# Side-chain swaps in a minibinder against a COQ10 START domain protein

The surface covered by this 94-residue minibinder lies on the coenzyme Q-binding protein COQ10 START domain-containing protein from Chromobacteriaceae. It comprises a helical stretch and a neighbouring strand and loop, where hydrophobic side chains sit among positively charged ones.

Target sequence: MIVSSETPAGPGFLPMQHVEKSVLVAHTPAQMYALVDDIEHYSRFLPWCGKAEVLSRDGGQVVASLHIDYLKVRQQFTTRNHNVENESIKMELVEGPFELLEGLWHFKPLGEFGCKIEFSLRYQFSSRILEKLIGPVFGHISGTLVDAFIKEADRKYGDD

Starting binder: HLLDRLSPDTLQQIRDIQSDFIDAIYAAIANSGSLEELQLAMMEAQVDLYFRLNELIQAVSNLTQDEKDDIIEDQGDAAVAEAKAIYQAYLASQ

All structures and binding effects described here were computed, not measured. Swaps always concern the binder, and other residues belong to the target unless assigned to the binder.

Initially, the binder's second helix covered Leu71, Lys72 and Val73, along with Lys132, Leu133, Pro136, Val137 and His140. Its third helix lay against Ile129 and formed salt bridges with Arg128 and Lys132. Each mutant was made from, and compared with, the best design so far, called the reference.

1. The first mutant changed methionine 43 to isoleucine and tyrosine 50 to phenylalanine, both in the second helix. The methionine had touched Leu71, Pro136, Val137 and His140, and the tyrosine Lys132. Our model estimated that the pair boosted binding, and this mutant became the reference. Both positions kept their partners, while the binder's Gln46 gained Pro136. A less flexible aliphatic group and a less polar ring may have suited this surface, though neither swap was tested alone.

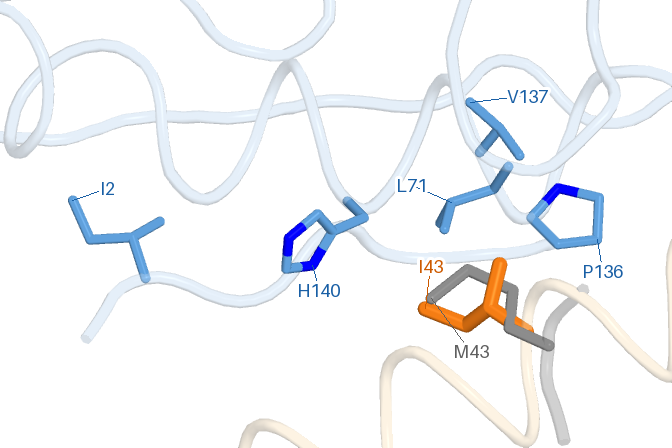
Methionine 43 (gray) to isoleucine (orange), with target residues including Leu71, Pro136, Val137 and His140 in blue. Each close-up shows one of several predicted models, with close polar atoms joined by dashes; some don't hold up in repeat predictions, and the text doesn't count them.

2. Changing aspartate 70 to asparagine neutralized a third-helix residue that had formed a salt bridge with Arg128. The mutant was predicted to perform like the reference, which was retained. In a shifted pose, the asparagine hydrogen-bonded to Arg128 and the Glu6 backbone, and the binder's Leu2 met Ser5, Glu6 and Thr7. These additions perhaps offset the lost charge pair.

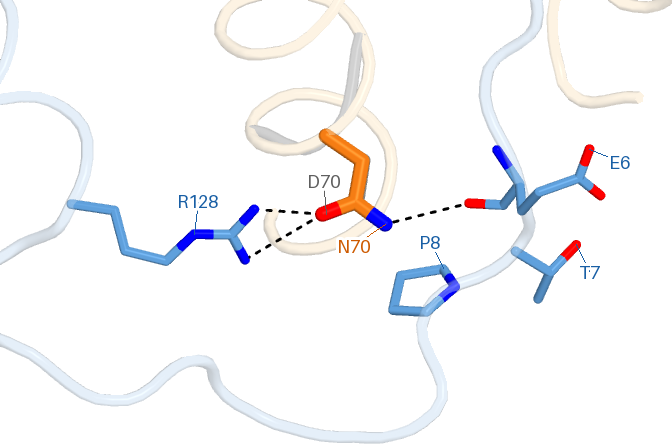
Aspartate 70 to asparagine near Glu6, Pro8 and Arg128, with the old binder laid onto the new pose.

3. Isoleucine 43 to valine, glutamate 44 to arginine and glutamate 73 to proline came together. The isoleucine had occupied the patch around Pro136, and the glutamates had touched Leu71 and Lys72, and Arg128 and Lys132, respectively. Predicted binding was worse than that of the reference. Valine kept the same partners, but arginine only grazed Leu71, and proline lost a salt bridge to Arg128, although the binder's Asp74 gained one. Proline may also have strained the third helix.

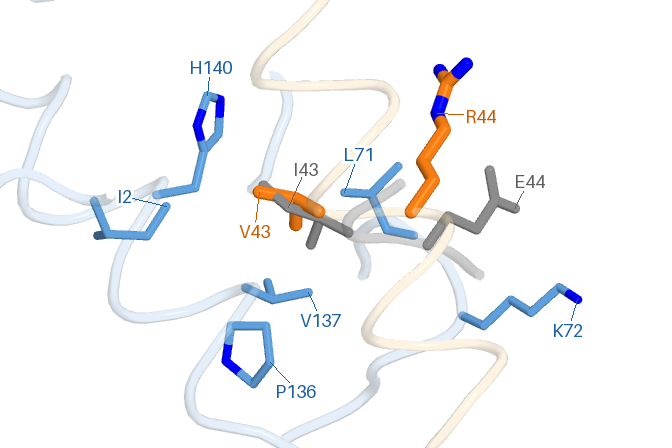
Isoleucine 43 to valine and glutamate 44 to arginine, with Leu71, Lys72, Pro136 and His140.

4. Aspartate 70 to serine and glutamate 73 to asparagine replaced two acids paired with Arg128. The model estimated that these swaps greatly diminished binding. The pose shifted, with serine bonding to the Glu6 backbone and asparagine merely resting on Arg128. Since neutralizing position 70 alone had been tolerated, the likely cost was losing the charge at 73, or both charges together.

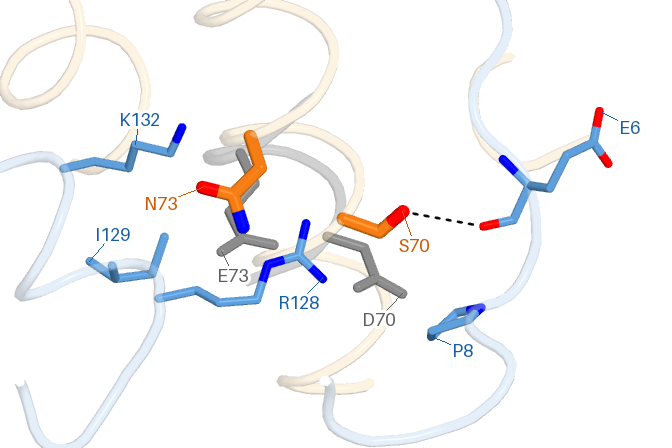
Glutamate 73 to asparagine and aspartate 70 to serine, with Glu6, Arg128 and Lys132.

5. Valine 47 to isoleucine added one carbon where the second helix met Lys72 and Val73. This mutant was predicted to underperform the reference. Isoleucine touched Val73, Leu133, Pro136 and Val137, but the binder moved and its Glu73 no longer packed against Arg128. A better local fit apparently came at the expense of seating elsewhere.

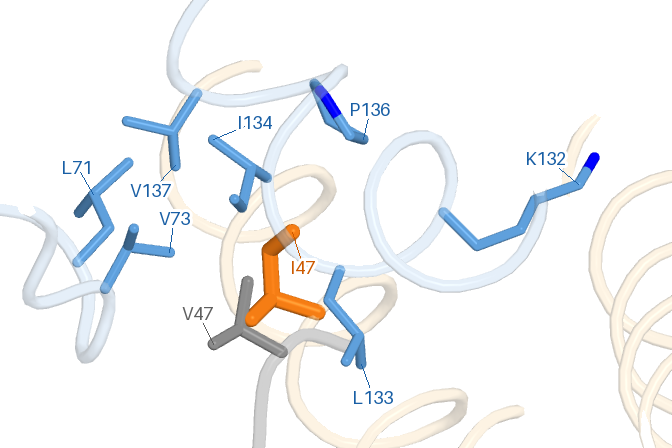
Valine 47 to isoleucine, with Val73, Leu133, Pro136 and Val137.

6. This mutant combined asparagine 54 to tyrosine, aspartate 66 to glutamate and tyrosine 87 to phenylalanine. The asparagine had brushed Ile129 and Leu133, the aspartate had made a backbone hydrogen bond with Arg128, and position 87 had no steady partner. Computed binding was better than that of the reference, so all three were carried forward. Only the new tyrosine made steady contact, against Ile129. Its ring plausibly covered more hydrophobic surface, but its contribution was not isolated.

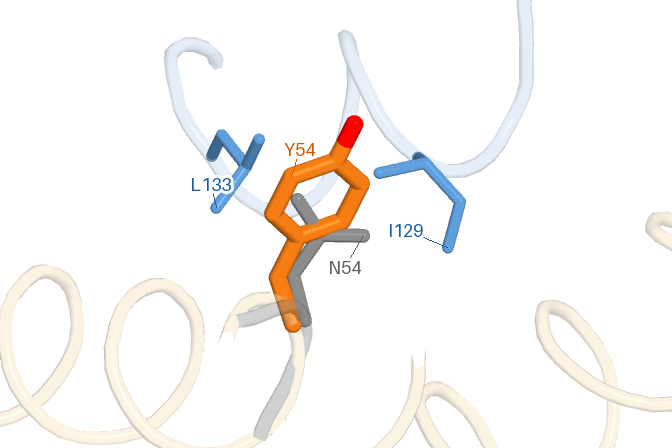
Asparagine 54 to tyrosine, with Ile129 and Leu133.

7. Glutamate 44 to valine, phenylalanine 50 to glutamine and aspartate 69 to isoleucine altered the partners of Leu71 and Lys72, of Lys132, and of Ile129, respectively. Our model estimated that the combination diminished binding. Valine kept only Leu71, glutamine scarcely reached the target, and the new isoleucine met Arg128. The binder's Ile43 also lost Leu71, Pro136 and Val137, suggesting that the hydrophobic centre had loosened.

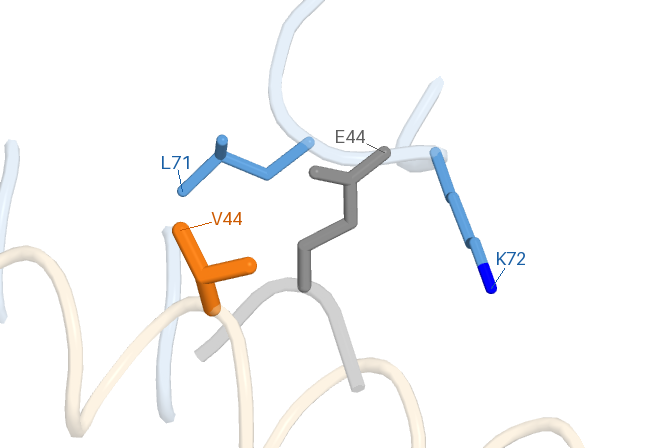
Glutamate 44 to valine, with Leu71 and Lys72.

8. Glutamate 44 to glycine removed the side chain beside Leu71 and Lys72, while phenylalanine 50 to tyrosine and aspartate 77 to glutamate changed two partners of Lys132. In the prediction, the mutant underperformed the reference. Both Lys132 contacts survived in a shifted pose, but glycine held nothing steadily. Lost packing and glycine's low helix propensity may have contributed.

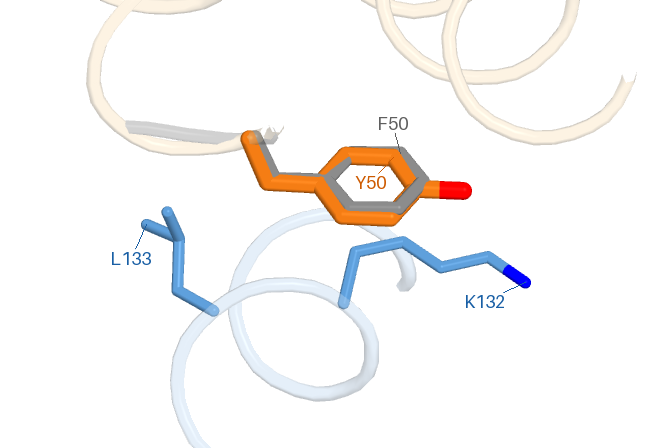
Phenylalanine 50 to tyrosine near Lys132 and Leu133, with the old binder laid onto the new pose.

9. Phenylalanine 51 to valine, aspartate 69 to leucine and aspartate 77 to tryptophan replaced residues contacting Leu133, Ile129 and Lys132, respectively. Predicted binding was far worse than that of the reference. No reliable arrangement of the complex emerged, so new contacts could not explain the result. Removing the salt bridge from position 77 to Lys132 was one possible cause.

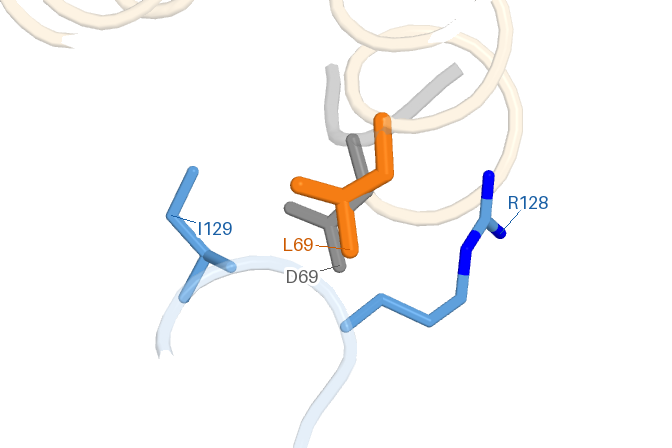
Aspartate 69 to leucine, with Arg128 and Ile129.

10. Glutamate 44 to tyrosine, phenylalanine 50 to aspartate and phenylalanine 51 to isoleucine changed the face touching Leu71, Lys72, Lys132 and Leu133. The model estimated a large loss of binding. The pose shifted, with tyrosine retaining Leu71 and Lys72, aspartate pairing with Lys132, and isoleucine only skimming Lys72 and Leu133. The new salt bridge seemingly could not replace the packing of two rings.

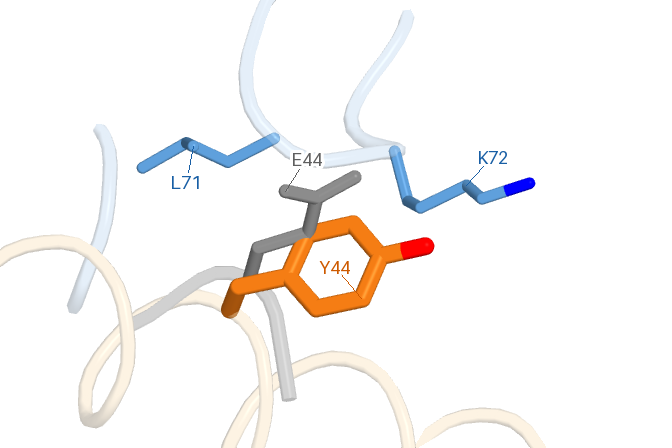
Glutamate 44 to tyrosine, with Leu71 and Lys72.

11. Glutamate 44 to lysine, valine 47 to tyrosine and aspartate 48 to glutamate remodelled the contact with Leu71, Lys72 and Val73. The mutant was predicted to match the reference and was not adopted. Lysine kept Leu71 and Lys72, glutamate kept the Lys72 salt bridge, and tyrosine reached Leu133, which the binder's Phe51 lost. Gains and losses may have cancelled. In this setting, neither positive charge at 44 nor bulk at 47 appeared prohibitive.

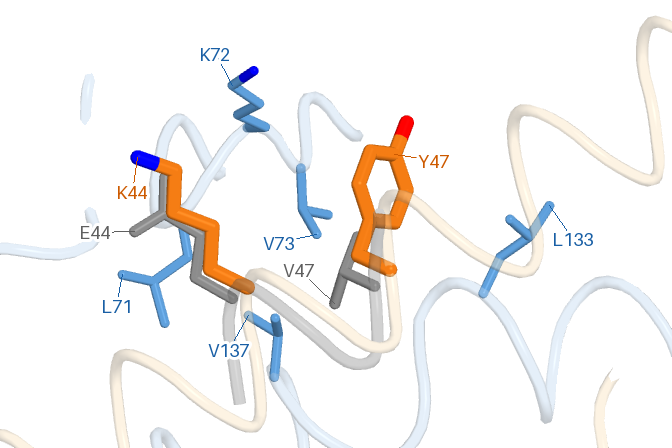
Valine 47 to tyrosine and glutamate 44 to lysine, with Leu71, Lys72, Val73 and Leu133.

12. Glutamate 44 to alanine and glutamate 73 to methionine replaced one acid lying on Leu71 and Lys72 and another engaging Arg128 and Lys132. Modelled binding was worse than that of the reference. Alanine hardly reached Leu71, and methionine lay against Arg128, Ile129 and Lys132 without a salt bridge. The added nonpolar contact probably failed to repay these losses.

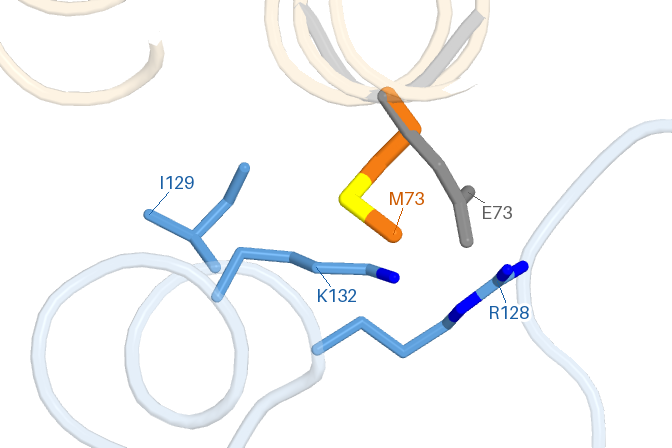
Glutamate 73 to methionine near Arg128, Ile129 and Lys132, with the old binder laid onto the new pose.

13. Phenylalanine 50 to tryptophan enlarged the ring resting on Lys132. Our model estimated that the swap left binding essentially unchanged, and the reference stood. Tryptophan kept Lys132 and added Leu133, while the binder's Glu44 lost Lys72. Either ring presumably covered the lysine's hydrocarbon stem adequately.

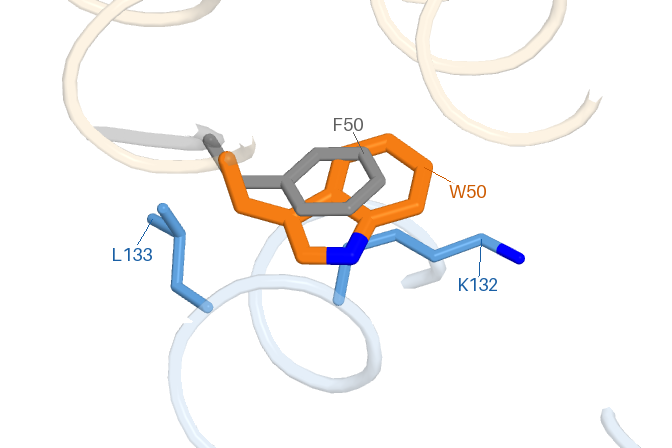
Phenylalanine 50 to tryptophan, with Lys132 and Leu133.

14. Aspartate 48 to glutamate lengthened the acid paired with Lys72. The mutant performed like the reference in the calculation and was set aside. Glutamate preserved the salt bridge and added packing against Lys72, while the binder's Gln46 lost Pro136. The flexible lysine could probably accommodate either length.

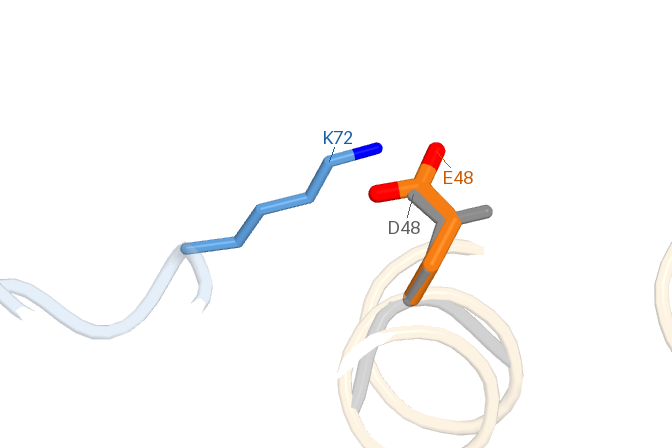
Aspartate 48 to glutamate near Lys72, with the old binder laid onto the new pose.

15. Leucine 40 to isoleucine changed a partner of His140, and glutamate 73 to tyrosine a partner of Arg128 and Lys132. Predicted binding was far worse than that of the reference. In a shifted pose, isoleucine traded His140 for Leu71, while tyrosine covered Arg128, Ile129 and Lys132 and bonded to the Ile129 backbone. Losing the His140 contact and the glutamate's salt bridge may have outweighed this, even though the binder's Asp77 now paired with Arg128.

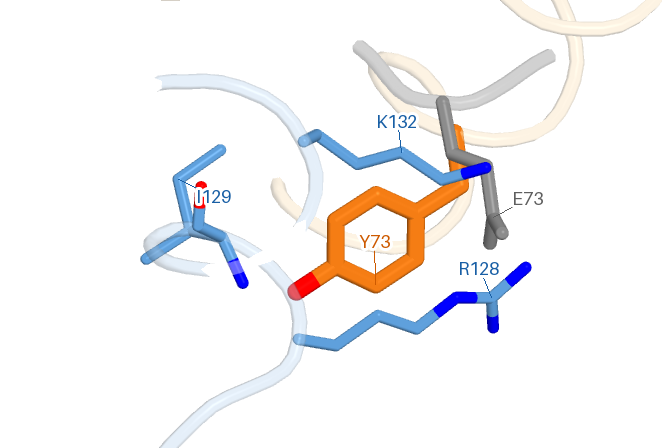
Glutamate 73 to tyrosine, with Arg128, Ile129 and Lys132.

16. Phenylalanine 51 to glutamine placed an amide where a ring had lain against Leu133. The model estimated that this swap boosted binding, and the mutant became the reference. Glutamine still touched Leu133 and also hydrogen-bonded to the Lys72 backbone, while the binder's Asp48 gained packing against Lys72. The benefit likely came from satisfying a backbone polar group without surrendering the hydrophobic contact.

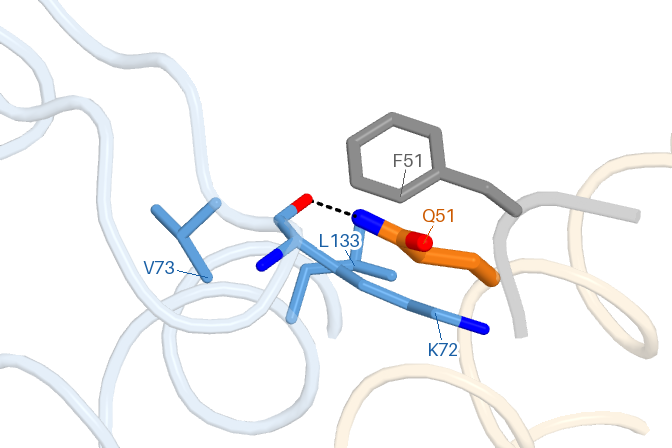
Phenylalanine 51 to glutamine, with Lys72, Val73 and Leu133.

17. Methionine 42 to serine shortened a second-helix residue that had lightly touched Met1 and Ile2. The mutant was predicted to perform like the reference and was not kept. Serine still grazed Ile2, suggesting that this peripheral position contributed little with either side chain.

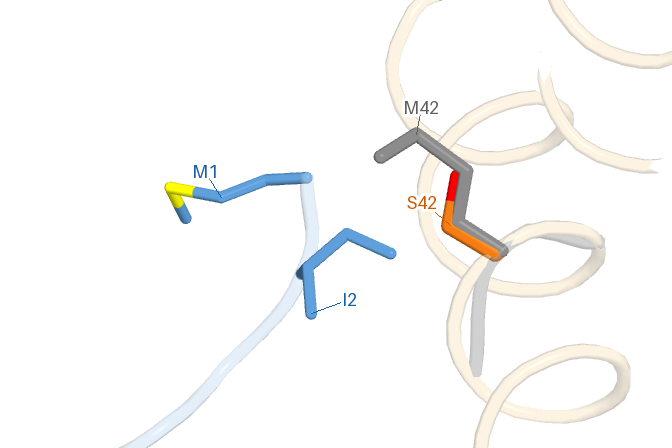
Methionine 42 to serine, with Met1 and Ile2.

The best design was mutant 16, which had a confidently modelled interface and was predicted to bind far better than the starting binder. It carried methionine 43 to isoleucine, tyrosine 50 to phenylalanine, phenylalanine 51 to glutamine, asparagine 54 to tyrosine, aspartate 66 to glutamate and tyrosine 87 to phenylalanine.

Final binder: HLLDRLSPDTLQQIRDIQSDFIDAIYAAIANSGSLEELQLAMIEAQVDLFQRLYELIQAVSNLTQEEKDDIIEDQGDAAVAEAKAIFQAYLASQ

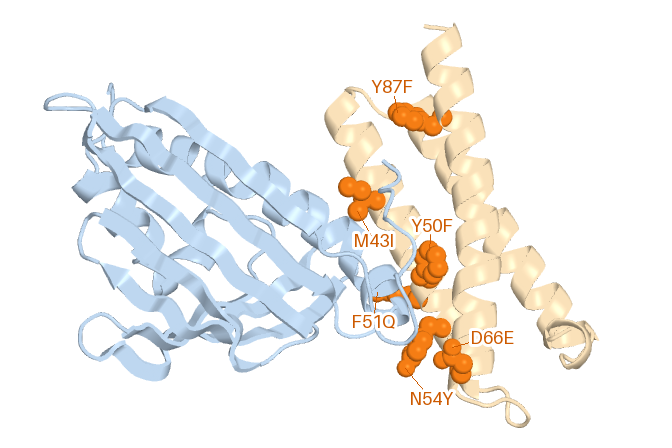
The final complex, with the target pale blue, the binder pale orange and side chains that differ from the start as orange spheres.

On the binder's second helix, the predictions favored aliphatic side chains at 40, 43 and 47, facing His140, the patch around Pro136, and Val73. They favored aromatic rings at 50 and 54, against Lys132 and Ile129, and a long side chain at 44 that reached both Leu71 and Lys72. Glutamine at 51, bonded to the Lys72 backbone, was the only gain traced to a single swap.

Around this centre, the favored design placed acids at 48 for Lys72, at 66, 70 and 73 for Arg128, and at 77 for Lys132. Position 48 accepted either acid and 70 tolerated asparagine, but every mutant that replaced the binder's Glu73 was predicted to bind worse. The predictions also discouraged small residues at 44, nonaromatic ones at 50, and valine or isoleucine at 51. All of these cautions came from combined swaps. Isoleucine at 47 was disfavored on its own, a reminder that extra contacts can accompany weaker predicted binding when the whole binder moves.